Designing a nanobody against a YdhG-like domain-containing protein

The target is a YdhG-like domain-containing protein from the Terrabacteria group. Its binding site combines helix surfaces that carry acidic side chains, proline-containing loops and a small piece of strand.

Target sequence: MSTKQPAMSPSDQPVTEVLDRATGPRRAEADELLAMFGEVSGAPPVVWAGRIIGFGEYRYRYESGRTGLSPRLAFAPGSTKHTIYLPEHFAERWPDLLSQLGPHDASKVCLYLKRLTGVDRGVLRELLERTLAETPSTTS

Starting nanobody (VHH) sequence: QLQLVESGGGLVQAGGSLRLSCTASGSTSIMGWFRQGPGKEREFVAYILVRDGSTYYADSVKGRFTISRDNAKNTLYLQMNSLKSEDTAVYYCAAGSRRYSSSYVWGKGTRVTVSS

Every verdict on binding here comes from a computed assessment of a predicted structure, and nothing is measured. Residues are numbered sequentially along each chain, without an antibody numbering scheme.

In the starting model, binder F34, Y47, Y104 and W106 gather around target P44 and its neighbours. Binder F44 and Y56 lie against the helix bearing target D31, L34 and E39. Each step makes changes to the working design, meaning the best binder so far.

Problem: Is predicted binding lost with I30→D + R51→S?

Solution: No, it is gained, and both changes enter the working design. Binder I30 rests against target P45, whereas the polar D30 only grazes target V15. At binder position 51, a long arginine lying on target T16 gives way to a small serine that hydrogen-bonds to it. Binder Y47 and Y104 lose their packing on target L34 and P45, respectively. The new bond may help, but this step cannot separate the two changes.

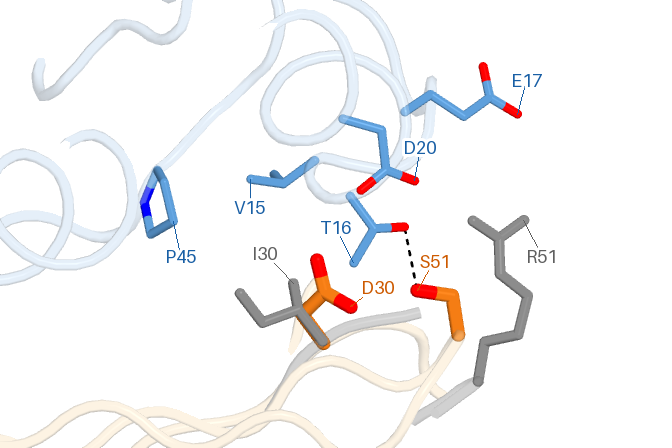
Binder I30→D + R51→S near target V15, T16 and P45, with old side chains in gray, new ones in orange and target residues in blue. Only one of the repeated predictions is pictured each time, with dashes for its possible hydrogen bonds; the discussion ignores those that don't recur across predictions.

Problem: Is D52→G + G96→L an upgrade?

Solution: Yes, a predicted upgrade, and both changes are kept. Binder G52 gives up only a faint touch on target T16, while L96 reaches target D12, where glycine has no side chain to offer. Binder D30 now hydrogen-bonds to the backbone of target V15, and binder V50 settles on target P14. These gains seem to outweigh the loss of binder Y47's packing on target P44 and binder S51's bond to target T16.

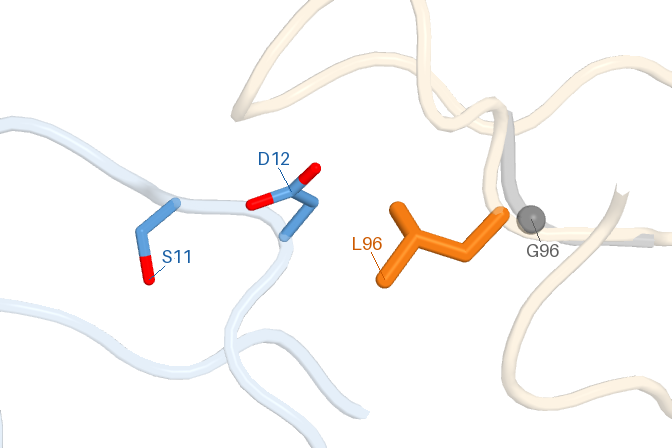
Binder G96→L beside target S11 and D12.

Problem: What consequence does S51→G + Y56→G have for binding?

Solution: Predicted binding becomes far weaker, so the working design stands. Binder position 51 brushes target T16 either way. Binder Y56, however, hydrogen-bonds to target D31 and lies against D31 and L34, and glycine keeps none of this. The pose shifts, rearranging the contacts of binder F34, F44 and Y47. The missing tyrosine is the likelier cause, though it is not removed alone.

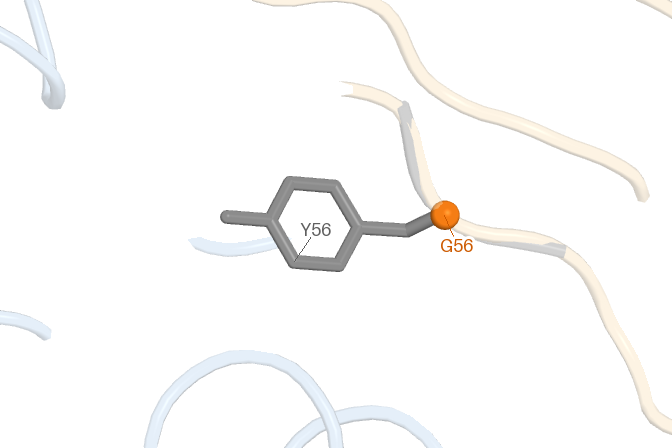
Binder Y56→G, with the old binder laid onto the new pose.

Problem: If we swap in S101→Y + S102→Y, does the binder hold the target any differently?

Solution: Yes, its modelled hold loosens, and the pair is dropped. Binder S101 shares a backbone-to-backbone hydrogen bond with target S11, while Y101 merely skims target P10. Binder Y102 makes fuller contact with target P10 than serine does. Two bulky rings may keep the backbones from approaching closely.

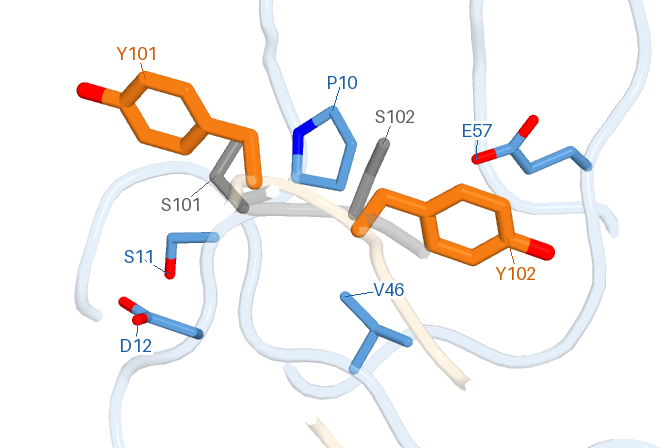
Binder S101→Y + S102→Y near target P10, S11 and D12.

Problem: The D30→P + Y47→F variant and the working design bind about equally. True or false?

Solution: False; the variant is predicted to bind far worse and is discarded. No reliable placement emerges, so its contacts are unknown. Proline lacks the carboxylate that suits binder D30 to the backbone of target V15, and phenylalanine lacks the hydroxyl of binder Y47, which sits on target P45. Either change could be responsible.

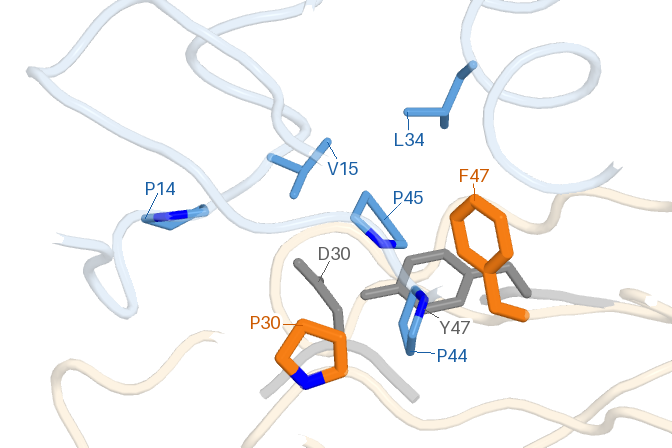
Binder D30→P + Y47→F with target V15, P44 and P45.

Problem: Is predicted binding lost with D30→I + R98→E?

Solution: Yes, it declines, and neither change is kept. Binder I30 returns to target P45, giving up the bond to V15. Binder Y47 gains contacts, but binder L49, V50 and L96 come away from target V15, P14 and D12, respectively. Binder position 98 hardly meets target D12 with either charge, although glutamate could repel it from a distance.

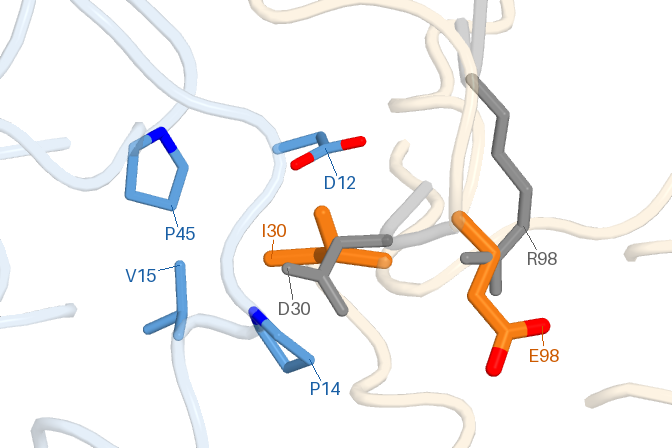
Binder D30→I + R98→E near target D12, V15 and P45.

Problem: Is Y47→K + L49→Y an upgrade?

Solution: No, it is a steep predicted downgrade and is set aside. In the working design, binder Y47 covers target P45, and binder L49 lies on target V15 and T16. The variant cannot be positioned with confidence. A charged lysine plausibly makes a poor partner for proline, and the larger tyrosine may crowd its neighbours.

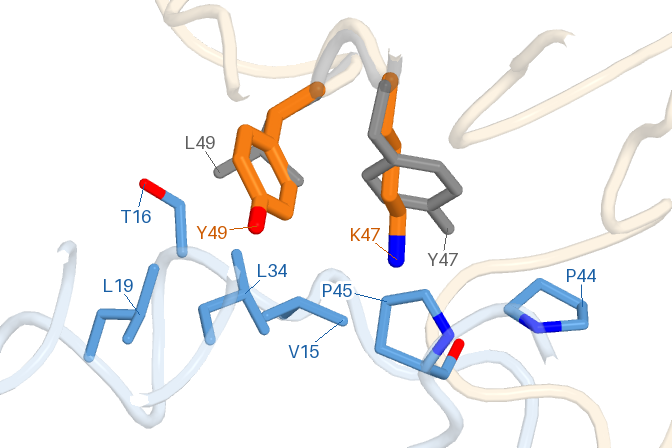
Binder Y47→K + L49→Y laid onto the earlier design's pose, near target V15, T16 and P45.

Problem: What does Y56→H + Y104→I do to binding?

Solution: Computed binding becomes much weaker, and both tyrosines stay. Binder H56 still touches target D31 and L34 but loses the hydrogen bond to D31. Binder I104 keeps target P44 and V46 but loses both the packing and the backbone bond at P45. Each shorter replacement thus does only part of a tyrosine's job, and their shares of the loss are unknown.

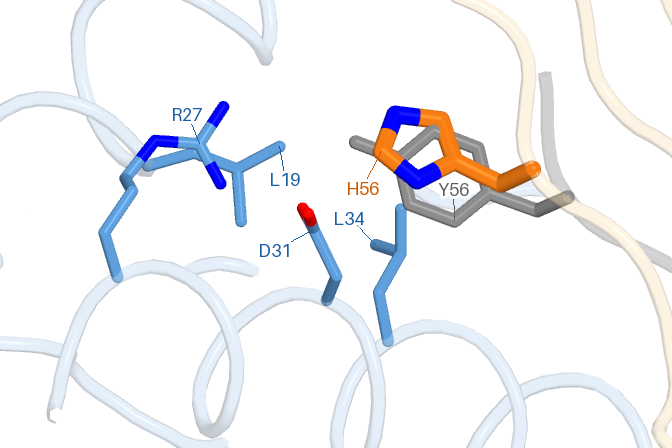
Binder Y56→H among target L19, R27, D31 and L34.

Problem: With S97→M swapped in, does the binder hold on any differently?

Solution: Not really; the predicted hold is about the same, and S97 stays. Both side chains barely reach target D12, so the extra hydrophobic length apparently finds nothing to cover.

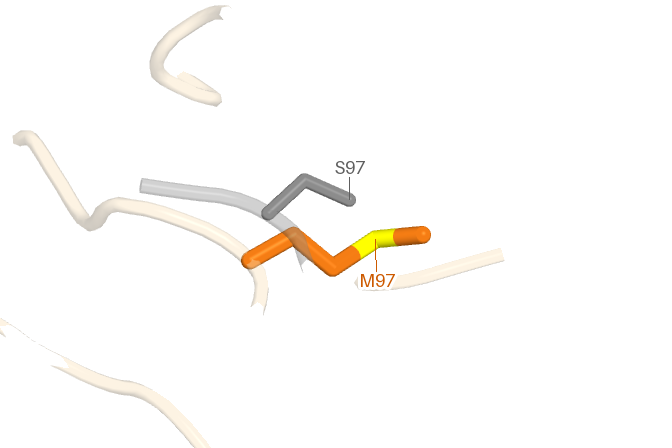
A close view of binder S97→M.

Problem: The V50→I variant and the working design bind about equally. True or false?

Solution: True, by prediction, and V50 is retained. Binder V50 rests on target P14, while isoleucine touches it only lightly. The similar outcome suggests that the exact fit of this contact matters little.

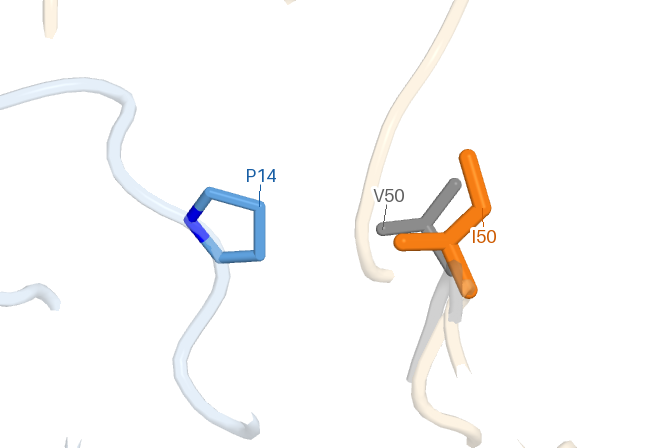
Binder V50→I beside target P14.

Problem: Is predicted binding lost with Y100→S?

Solution: No, it is gained, and S100 joins the working design. Binder Y100 only grazes target D12, and serine makes no lasting contact. The gains appear elsewhere: binder D59, R98 and S103 now press against target E39, D12 and V46, respectively. Removing a bulky, little-used ring may let the surrounding loop sit closer.

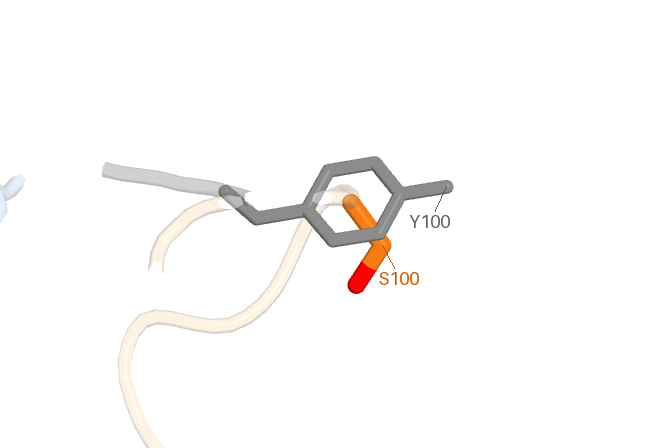
A close view of binder Y100→S.

Problem: Is D30→I on its own an upgrade?

Solution: No, it is a large predicted downgrade, so D30 remains. Isoleucine trades the hydrogen bond to the backbone of target V15 for nonpolar contact with target P45. Binder S102 gains target P10, but binder R98 and S103 lose target D12 and V46. This isolates position 30 and suggests that a hydrogen-bond acceptor is worth more here than hydrophobic packing.

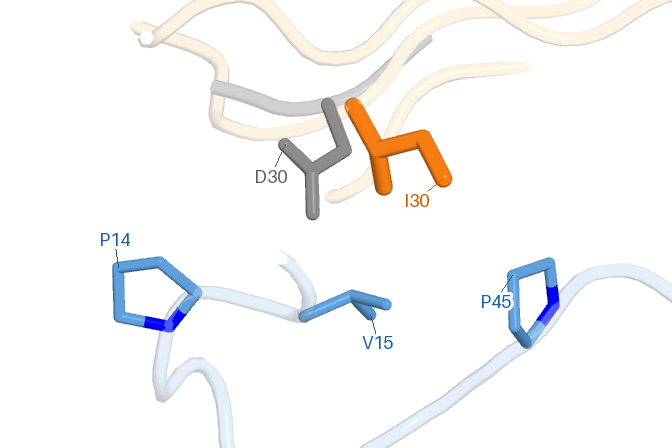
Binder D30→I near target P14, V15 and P45.

Problem: What consequence does D30→W + S103→M have for binding?

Solution: Binding is expected to become far weaker, and the pair is rejected. The changes replace binder D30, bonded to target V15, and binder S103, tucked against target V46, with larger, less polar residues. Crowding or the missing carboxylate could explain the result, but the modelled complex is too uncertain to show which.

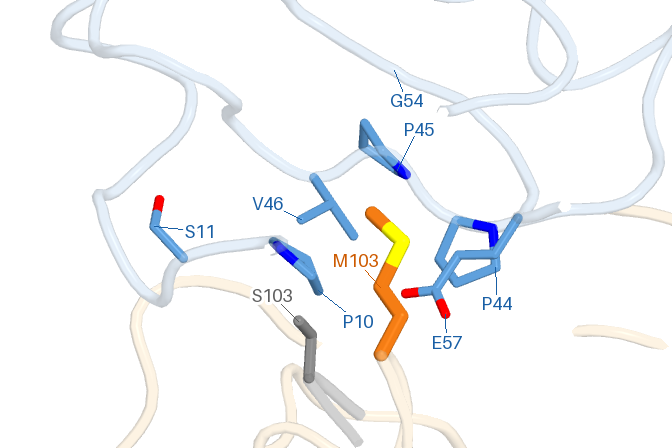
Binder S103→M laid onto the earlier design's pose, near target P10, P45 and V46.

Problem: If we swap in D30→I + L96→A, does the binder's hold differ?

Solution: Yes, the predicted hold is much poorer, and the working design stands. Binder I30 again exchanges the bond to target V15 for contact with P45, and the short A96 no longer reaches target D12. Added packing by binder F44 and Y47 on target A35 and L34 does not compensate. Since D30→I alone is already costly, the effect of alanine is unclear.

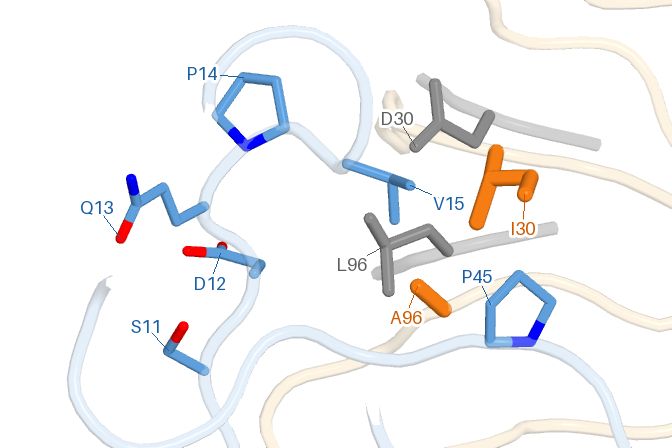
Binder D30→I + L96→A with target D12, V15 and P45.

Problem: The Y47→F + Y56→N variant and the working design bind about equally. True or false?

Solution: False; the variant's modelled binding is far worse, and it is not kept. Binder F47 still sits on target P45. Binder N56 touches target L34 and bonds to the backbone of D31, but no longer packs against D31. Binder S103 also leaves target V46. The surviving contacts make so large a drop hard to explain; the lost ring at 56 or hydroxyl at 47 may matter.

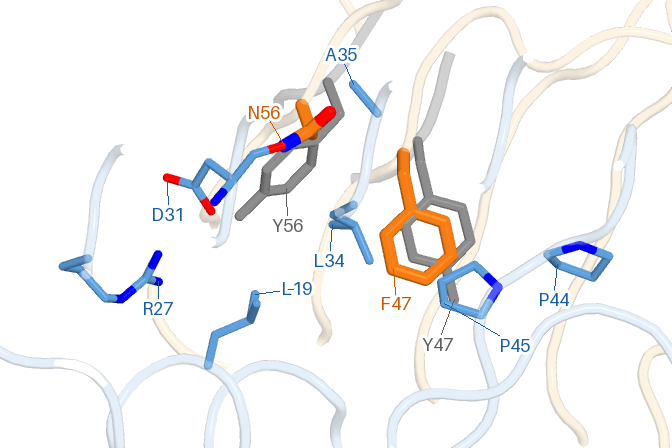
Binder Y47→F + Y56→N near target D31, L34 and P45.

Problem: Is predicted binding lost with Y47→H?

Solution: Yes, it falls sharply, and Y47 stays. Binder Y47 lies against target P45, while the histidine variant has no dependable bound arrangement. This single change shows that the position is sensitive, perhaps because a smaller, more polar ring covers proline less well.

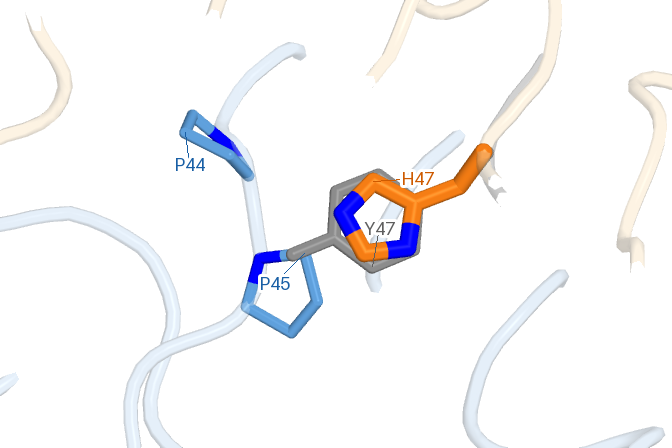
Binder Y47→H beside target P44 and P45.

Problem: Is S29→G + Y47→T an upgrade?

Solution: No, the prediction is a severe downgrade, and both changes are dropped. Binder S29 only brushes target P14, whereas threonine at 47 removes the ring that meets target P45. The variant's placement is too doubtful to read contacts from. Given the histidine result, position 47 is the stronger suspect, though glycine could also loosen its loop.

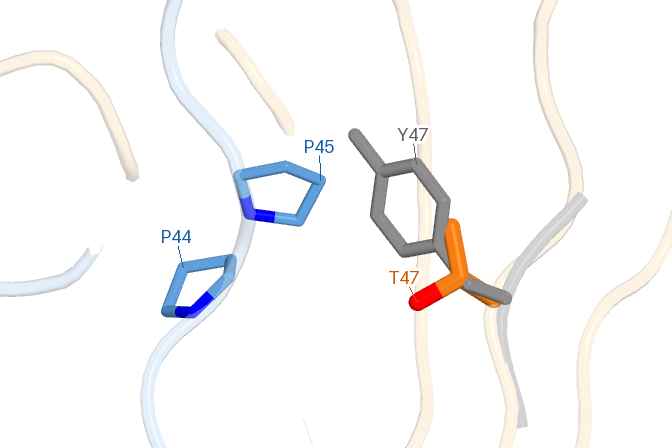
Binder Y47→T beside target P44 and P45.

Problem: What effect does D30→E have on binding?

Solution: Essentially none is predicted, and D30 is retained. Binder E30 preserves the hydrogen bond to the backbone of target V15 and adds packing there. Binder Y47 gains target G38 and F55, and the backbone of binder S51 bonds to target T16, while binder R98 and S103 lose their packing. Either length of carboxylate appears to serve.

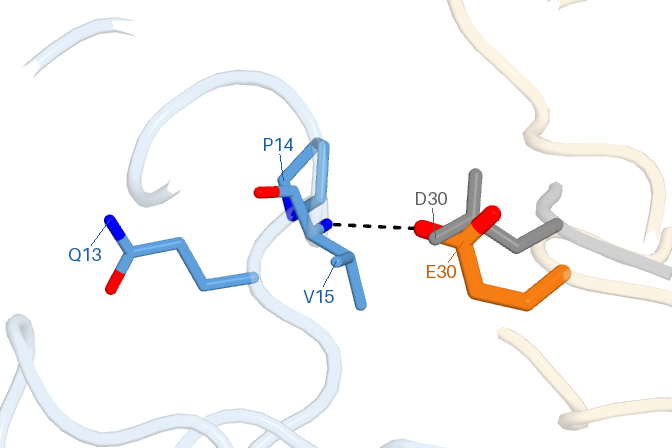
Binder D30→E near target Q13, P14 and V15.

The best design overall carries I30→D + R51→S + D52→G + G96→L + Y100→S. It is predicted to bind far better than the start, with moderate confidence in the modelled interface.

Final sequence: QLQLVESGGGLVQAGGSLRLSCTASGSTSDMGWFRQGPGKEREFVAYILVSGGSTYYADSVKGRFTISRDNAKNTLYLQMNSLKSEDTAVYYCAALSRRSSSSYVWGKGTRVTVSS

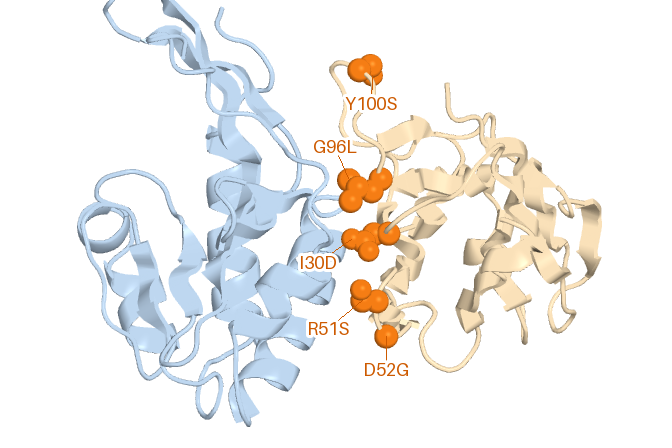
The whole final complex, with the target in pale blue, the binder in pale orange and side chains that differ from the start as orange spheres.

Against this target, the predictions favor aromatic side chains around the target's P44 and P45, supplied by binder F34, Y47, Y104 and W106. Along the neighbouring helix, binder Y56 offers both a ring and a hydrogen bond to target D31, binder F44 covers target G38 and E39, and binder D59 forms a salt bridge with target R125. Among these binder residues, the evidence is firmest for Y47. Y56 and Y104 are altered only alongside other changes, and F34, F44, D59 and W106 are untested.

At binder position 30, the predictions favor aspartate or glutamate, able to accept a hydrogen bond from the backbone of target V15. They also favor serine over tyrosine at binder position 100. Binder L49, V50 and L96 supply aliphatic contacts along target D12 to T16, though their individual worth is less certain. The changes to avoid are nonpolar residues at binder position 30, replacements for the three interface tyrosines, and added aromatic bulk across binder positions 100 to 102.